# Substitutions at a nanobody interface with 8-oxo-dGTP diphosphatase

A site built mostly from loops poses an awkward chemical problem. Its prolines, small aliphatic side chains and aromatic rings offer nonpolar surface, but between them lie backbone amides and charged groups that need new partners if a binder displaces their water. The site considered here is of this kind, and belongs to an 8-oxo-dGTP diphosphatase from Planctomycetota. The binder is a nanobody of 117 residues. All structures and outcomes are computed rather than measured, with each effect drawn from a comparison of predicted interfaces.

Target sequence: MIGVVVREGRFLLIRRSAHVVAPRYYCFPGGGIHPGESEEEALVREFREELAVEVRPIRKIWRSVTPWQVQLSWWSAEIRGETCPTPNPAEVESVHWTTADEMANLPDSLPSNFEFLQAFRNGLIALRVEDAI

Starting nanobody: QVQLAESGGGLVQPGGSLRLSCSASGGIDDFFVMGWYRQAPGKQRELVASIVLYGNGATNYADSVKGRFTISRDNVEKRVYLEMNNLKPEDTAVYYCNAQREEKMYWGQGTQVTVSS

The two are predicted to dock like this:
């Protein structure tokens, strides 16, 4: 399951630590769902563990399938309050706020990032991009 | 069930080159990432290089090997290679092939690389 947080026209991405699967690649925050856990509960837990923030899940915005037939659920979410994401260095090396153009040109990105961008630019994913002052 | 086979290790002088090779039982197409880790005596195992096996084929390298090592995939032979150039004594380690699928990692038996004057 994958969380999409947007602020001022920028997506929240992470760079994965060297200690996890797919090491040092850029991706959206997220992870697996534990037994007995809802998608929303998993999303909140993953943001706490990876980034030390509380998020409010908003809605499921897209579903994709990996080449290995694993279904990915993509949720829009917002960070509660004014907290800044803080990497848990065991799982996350760094945090990045990127535009769609910047994301399209990031080396060392997982292919799912580009699949999301393609769907987003083709109108398959509806996001509210808000620049609250 | 998954068996990884490394080859290409050995003894080489500083400044020399080696090419490591890795194959998997049943082929490599079922893995989304493959790569190389190394472990020197008295140290923890560390990432050397990785490659995504679908999409754009993105690569990733440890800072200590950038510009000297190149990871690549051969789609015909279904192998992953690590080309190691300008080898230094600090590159001496056991090199392990690694393959990743879902949340699991699979490891080869390791091949020794020794760089000594």
């Amino acid at each position: 399951m994958i969380g999409v947080v947007v602020r001022e026209g920028r997506f929240l991405l992470i760079r994965r630590s060297a200690h996890v699967v797919a090491p040092r690649y850029y991706c959206f925050p997220g992870g697996g769902i534990h037994p007995g856990e809802s998608e929303e509960e998993a999303l909140v837990r993953e943001f706490r563990e990876e980034l030390a923030v509380e998020v409010r899940p908003i809605r499921k915005i897209w579903r994709s399938v990996t080449p290995w037939q694993v279904q990915l659920s993509w949720w829009s979410a917002e960070i509660r309050g004014e907290t800044c994401p803080t990497p848990n260095p065991a799982e996350v090396e760094s945090v990045h706020w990127t535009t769609a153009d910047e994301m399209a040109n990031l080396p060392d990105s997982l292919p799912s990032n580009f699949e999301f961008l393609q769907a987003f630019r083709n109108g398959l994913i509806a996001l509210r991009v808000e620049d609250a002052i | 069930q998954v068996q990884l086979a490394e080859s290409g290790g050995g003894l080489v002088q500083p400044g020399g080159s080696l090419r490591l090779s890795c194959s998997a039982s049943g082929g490599i197409d079922d893995f989304f990432v493959m790569g190389w880790y190394r472990q020197a005596p008295g140290k923890q195992r560390e990432l050397v290089a990785s490659i995504v096996l679908y999409g754009n084929g993105a690569t990733n390298y440890a800072d200590s090997v950038k510009g000297r090592f190149t990871i690549s995939r051969d789609n015909v032979e279904k192998r992953v290679y690590l080309e190691m150039n300008n080898l230094k004594p600090e590159d001496t380690a056991v090199y392990y092939c690694n393959a990743q699928r879902e949340e699991k990692m699979y490891w080869g038996q390791g091949t020794q690389v020794t760089v000594s004057s």

Residues are numbered sequentially along each chain, without an antibody numbering scheme. In the starting model, the nanobody's first binding loop, CDR1, lies against target A22 and W68. CDR2 covers target Y25, P67, W68 and P111, while CDR3 meets target V20, V21 and A22. The framework also takes part, with binder L47, N60 and Y61 lining the target stretch from P23 to Y25. Every substitution below is made in the binder, and each mutant is compared with the best design so far, initially the starting nanobody.

## S50R+Y54K

The first mutant places two positive charges in CDR2. Binder S50 hydrogen bonds to target Y25 through both backbone and side chain, and binder Y54 rests against target P67, W68 and P111. In the prediction, S50R+Y54K looks like a large step backward.

The mutant cannot be placed reliably on the target, so its contacts are unknown. Arginine may be too long for the space beside target Y25, and lysine may be a poor substitute for a ring among nonpolar neighbours, but the two effects cannot be separated.

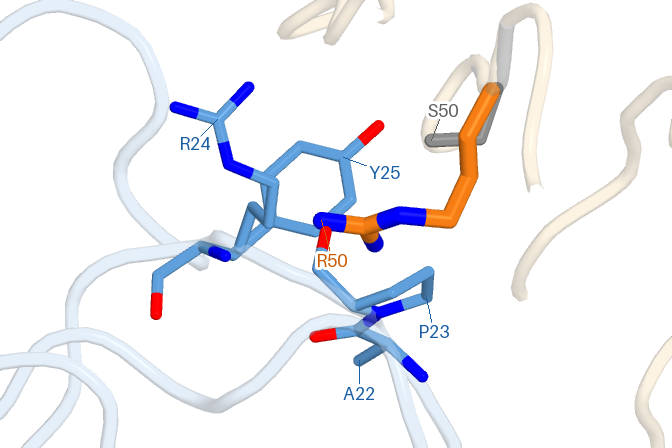
S50R, laid onto the earlier design's pose, with the old side chain in gray, the new one in orange and target A22, P23, R24 and Y25 in blue. Each close-up shows one of several predicted models, with close polar atoms joined by dashes; the discussion ignores those that don't recur across predictions.

## D29Q

Binder D29, in CDR1, only grazes target W68, and glutamine lengthens this side chain while removing its charge. If we introduce D29Q, we can expect looser binding.

Q29 makes no persistent contact with the target. So marginal a change in contacts hardly explains the loss, and the aspartate may instead matter for the shape of the loop.

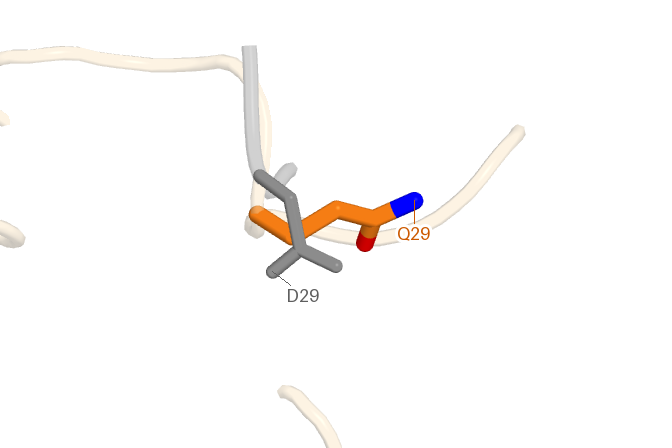
D29Q, with no target residue close enough to be drawn.

## D30S+G55D

This pair removes a carboxylate from CDR1 and adds one to CDR2. Binder D30 forms a backbone hydrogen bond to target W68, and binder G55 lies at the edge of target P111. For the D30S+G55D mutant, the interface is predicted to bind far worse.

No dependable arrangement of the complex emerges. Glycine permits turns that other residues make with difficulty, so aspartate could strain CDR2, although the serine could equally unsettle CDR1.

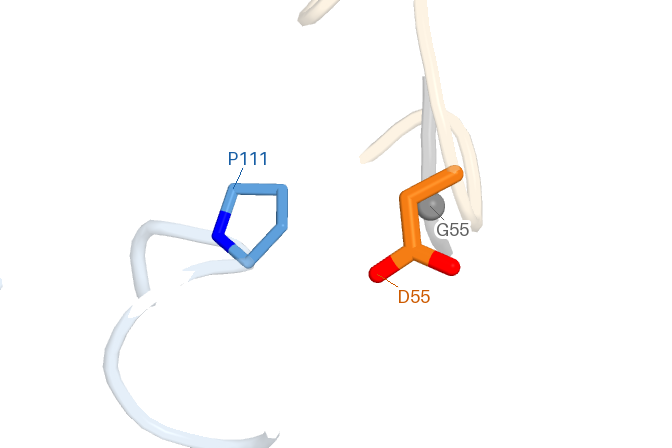
G55D beside target P111.

## S50N

Here binder S50, a hydrogen-bonding partner of target Y25, is replaced on its own by asparagine. With S50N, the modelled hold of the binder on the target loosens greatly.

The prediction no longer settles on a binding mode, and this time a single substitution is responsible. Asparagine can also donate and accept hydrogen bonds, which suggests that polarity is insufficient and that the short reach of serine matters. The earlier arginine mutant is consistent with that reading.

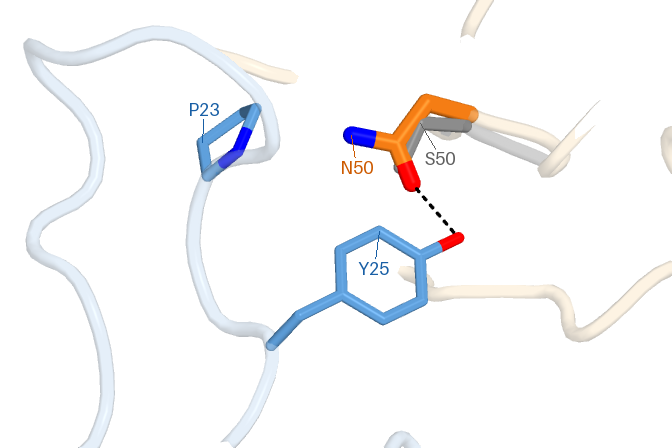
S50N with target P23 and Y25.

## Y54L+A58G

Leucine replaces the binder ring that lies on target P67, W68 and P111. Glycine removes the methyl group of binder A58, a residue that both touches target Y25 and forms a backbone hydrogen bond to it. As modelled, Y54L+A58G looks like a severe setback.

The position of the nanobody becomes uncertain. Both substitutions remove packing surface, and glycine adds flexibility, so either could weaken the fit of CDR2.

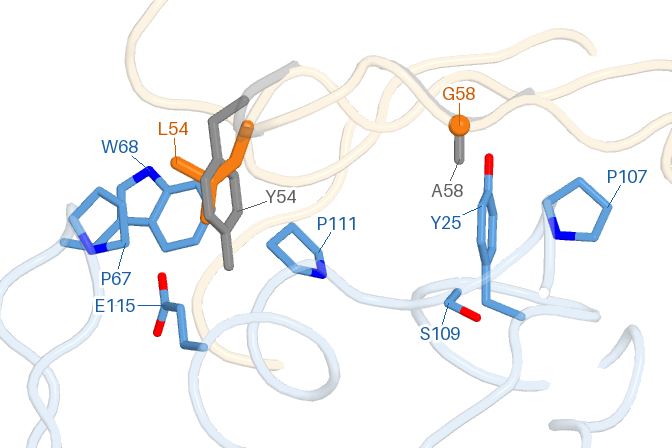
Y54L+A58G among target Y25, P67, W68, P107 and P111.

## Y54F+N56S

This mutant keeps the ring of binder Y54 but removes its hydroxyl, and shortens binder N56, which brushes target S109 and F114. If we introduce Y54F+N56S, the prediction is much looser binding.

There is again no trustworthy complex to inspect. The hydroxyl may do more than its packing contacts imply, or the asparagine may support the CDR2 turn. Retaining an aromatic ring is, in any case, not enough to protect this pair.

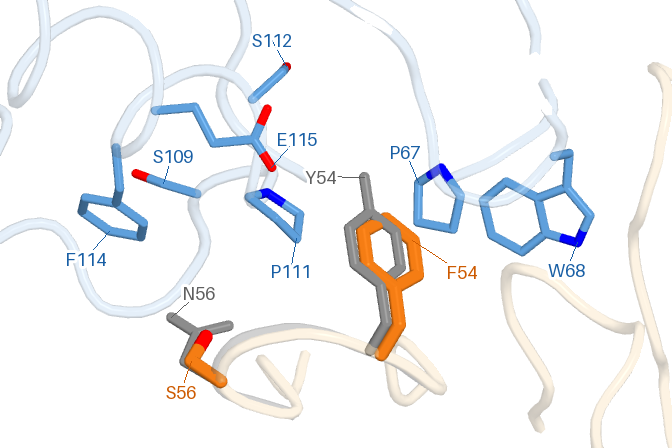
Y54F+N56S near target P67, W68, S109, P111 and F114.

## F31G

Binder F31 has only glancing contact with target W68, and glycine removes its side chain entirely. For the F31G mutant, the computed interface binds far worse.

No well-defined complex remains, a result that the slight original contact does not explain. The phenylalanine plausibly braces CDR1 from within the nanobody, whereas glycine would allow the loop many more conformations.

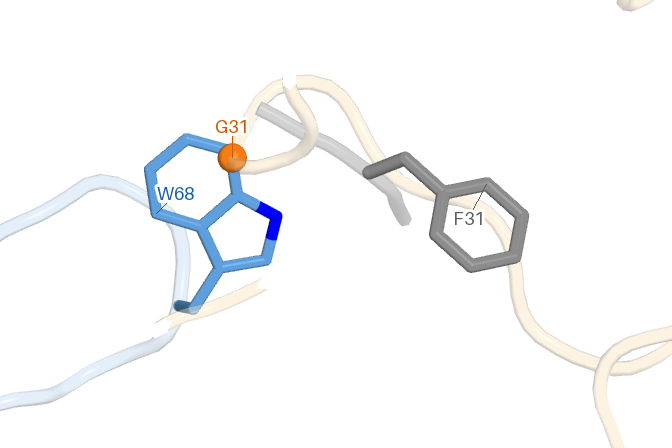
F31G, laid onto the earlier design's pose, with target W68.

## Y54R+E103R

Arginine replaces both binder Y54, on the patch formed by target P67, W68 and P111, and binder E103, a CDR3 residue that just reaches target V21. With Y54R+E103R, the predicted hold on the target loosens sharply.

The mutant finds no convincing placement. A charged group may suit the proline-rich patch poorly, as suspected for lysine, but the charge reversal in CDR3 may also contribute. The starting nanobody remains the best design so far.

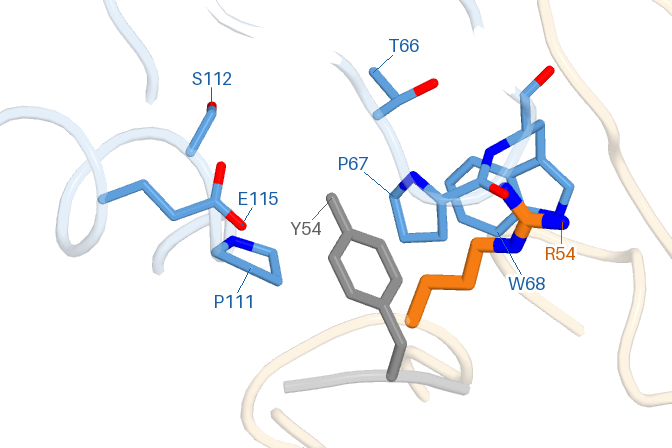
Y54R, laid onto the earlier design's pose, near target P67, W68, P111 and E115.

## F32N

Binder F32 packs against target A22 and W68, and asparagine exchanges its large nonpolar ring for a small amide. In the prediction, F32N looks like a major improvement.

N32 still lies against target W68 but gives up A22. Elsewhere, binder N60 gains a hydrogen bond to target Y25. One interpretation is that the smaller, polar residue lets the nanobody seat itself differently, improving polar contacts beyond CDR1. F32N is carried forward as the best design so far.

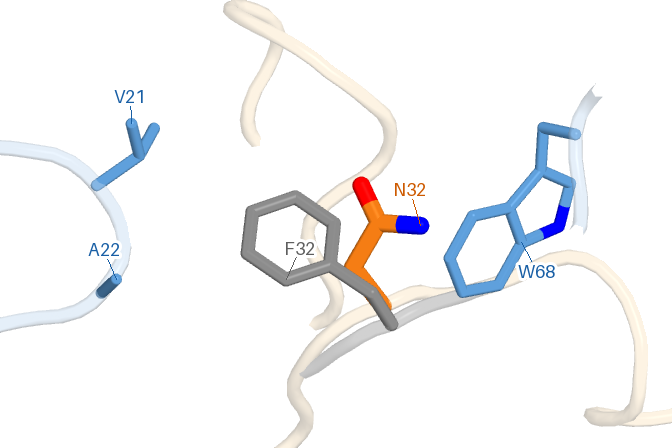
F32N with target V21, A22 and W68.

## D29R+A58Q

On the F32N background, arginine reverses the charge of binder D29 at the fringe of target W68, and glutamine extends binder A58 beside target Y25. If we introduce D29R+A58Q, we can expect far looser binding.

R29 still only skims target W68. Q58 keeps the backbone hydrogen bond to target Y25, but its packing shifts from that ring to target P107 and F114. Reaching new residues thus need not improve an interface. The longer side chain may disturb the seating of CDR2, although D29Q has already shown that replacing the aspartate can be costly by itself.

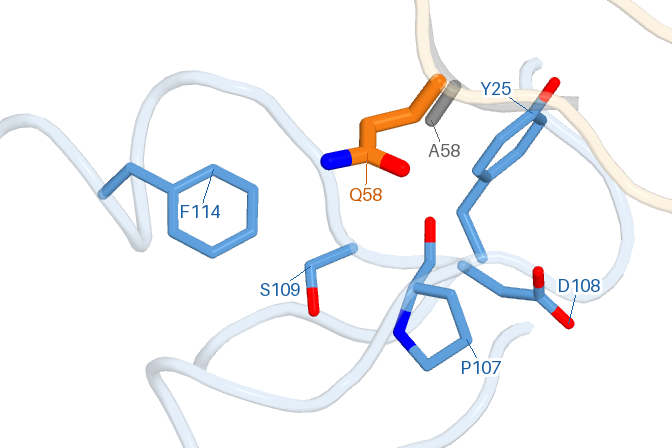
A58Q with target Y25, P107, D108, S109 and F114.

## D29W+V33W

Tryptophan enters CDR1 twice, replacing binder D29, at the margin of target W68, and binder V33, which rests on target A22. For the D29W+V33W mutant, the interface is predicted to bind much worse.

The nanobody has no reliable orientation on the target. An indole may be too large for the space that valine occupies, with the loss of D29 a possible further penalty.

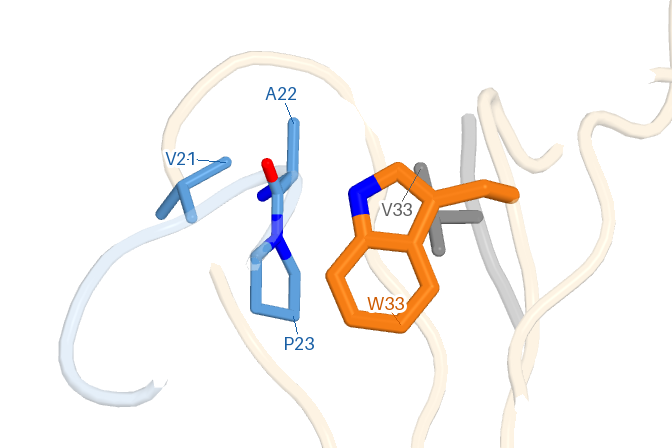
V33W beside target V21, A22 and P23.

## Y54M+A58W

Flexible methionine replaces binder Y54 against target P67, W68 and P111, while tryptophan replaces the small binder A58 next to target Y25. With Y54M+A58W, the computed hold on the target weakens drastically.

The complex is too uncertain for contacts to be assigned. Crowding at position 58 and loss of the flat ring at position 54 are both reasonable explanations, and the F32N design is retained.

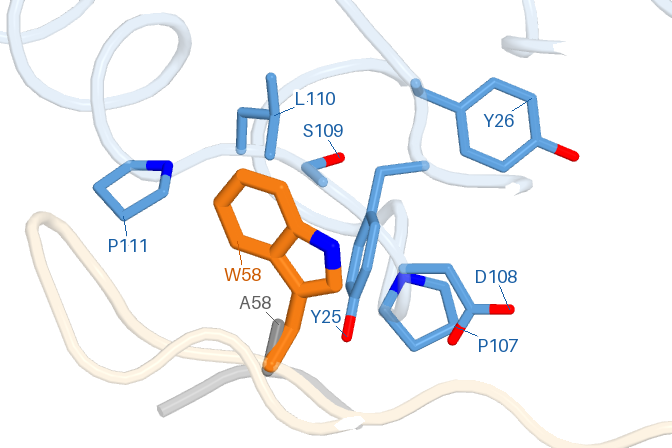
A58W, laid onto the earlier design's pose, near target Y25 and the stretch from P107 to P111.

## V33I+V52I

Each of these substitutions adds one carbon to a branched side chain. Binder V33 contacts target A22, and binder V52 contacts target Y25 and P111. As modelled, V33I+V52I looks like an improvement.

Both isoleucines keep those partners, while I33 also reaches target Y25 and I52 reaches target L110. In the framework, binder L47 gains contact with target A18 and binder D63 forms a salt bridge with target R24, although in CDR2 binder A58 no longer packs against target Y25. The modest enlargement probably fills spare room while preserving the branched shape of valine. Neither substitution can be credited alone, and both join F32N in the best design so far.

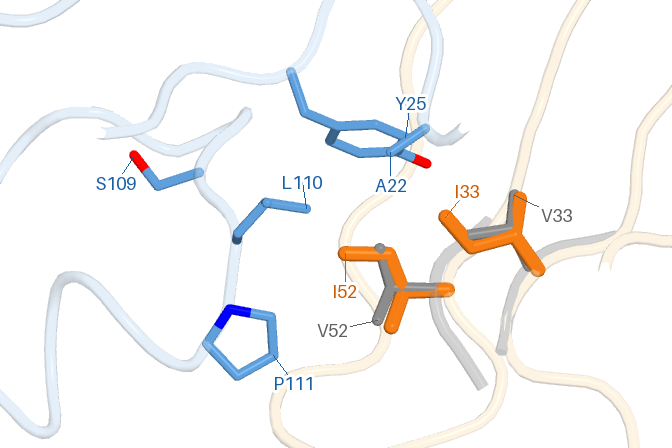
V33I+V52I with target A22, Y25, S109, L110 and P111.

## N32L

Binder N32 lies against target W68, and leucine offers a similar shape without the polar amide. If we introduce N32L, the prediction is much weaker binding.

L32 still contacts target W68, and the differences appear elsewhere. Binder L47 loses target A18, while binder N60 loses its hydrogen bond to target Y25 and its contact with target D108, bonding instead to the backbone of target R24. The bond from binder N60 to target Y25 is therefore present with asparagine at position 32 and absent with phenylalanine or leucine. This suggests that the amide, beyond its small size, influences how the whole nanobody sits. N32 is kept.

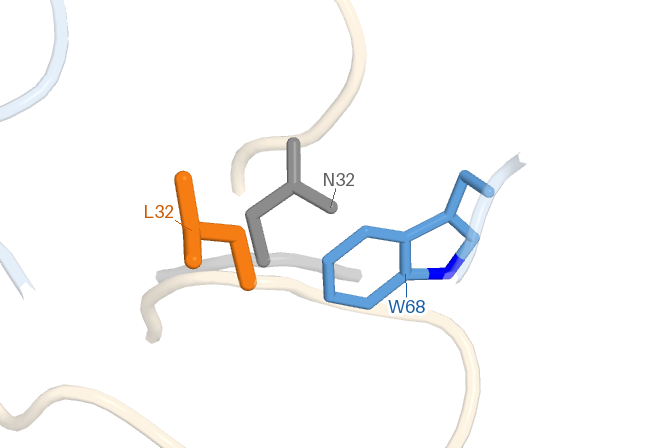
N32L against target W68.

## D30N

Binder D30, despite its backbone hydrogen bond in the starting model, has no lasting target contact in the best design so far. Asparagine removes its charge while preserving its shape. For the D30N mutant, the interface is predicted to bind about the same.

N30 makes only faint contact with target W68. The charge seems dispensable in this background, but removing it brings no clear benefit, and D30 stays.

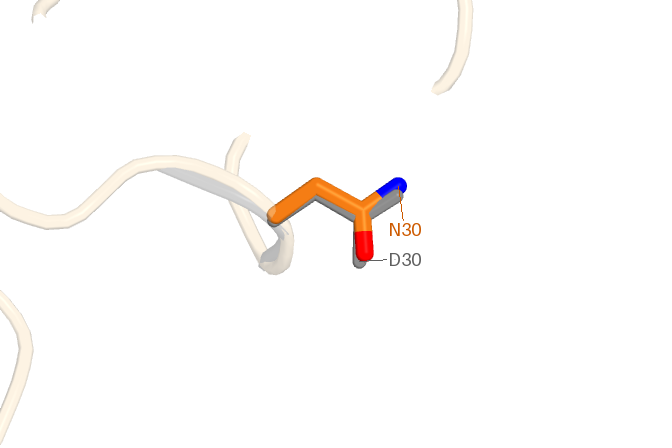
D30N, with no target residue near enough to be shown.

## F32N+V33I+V52I

The best design overall carries F32N+V33I+V52I. Its interface is modelled with confidence, and it is predicted to bind far better than the starting nanobody.

Final nanobody: QVQLAESGGGLVQPGGSLRLSCSASGGIDDFNIMGWYRQAPGKQRELVASIILYGNGATNYADSVKGRFTISRDNVEKRVYLEMNNLKPEDTAVYYCNAQREEKMYWGQGTQVTVSS

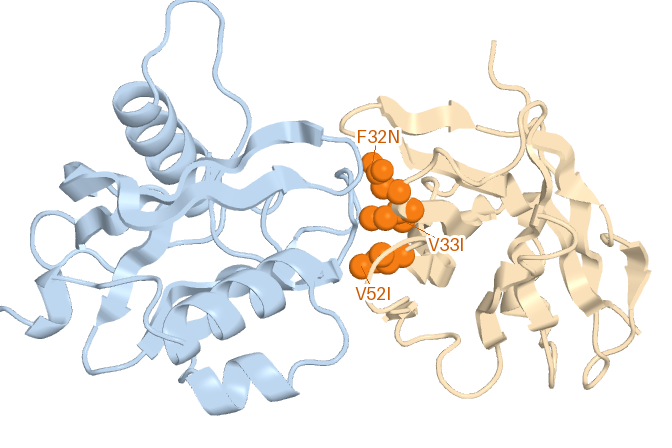
The whole final complex, with the target in pale blue, the binder in pale orange and the side chains that differ from the start as orange spheres.

The predictions favor a binder that surrounds target Y25 with compact polar groups and medium-sized aliphatic side chains. Binder S50, N60 and the backbone of A58 supply hydrogen bonds, while I33 and I52 supply packing that extends to target A22, L110 and P111. Beside target W68, binder position 32 does better with asparagine than with either hydrophobic residue examined. Tyrosine remains the prudent choice at position 54, over target P67, W68 and P111, since every mutant lacking it fares far worse, although each also carries a second substitution.

Around this centre, binder Q100 and M105 cover target V20 to A22, binder L47, Y61 and D63 engage target R24, and binder N56 bonds to the backbone of target S109. These roles rest on the modelled contacts, as none of these residues is varied alone.

The predictions argue against enlarging binder S50, stripping away the F31 side chain or replacing D29, even though the last two scarcely meet the target. Less directly, the paired mutants caution against tryptophan at position 33, positive charge at position 54, and either removing or enlarging the side chain of A58. They favor small additions of nonpolar bulk at existing contacts, with the hydrogen bonds around target Y25 left intact.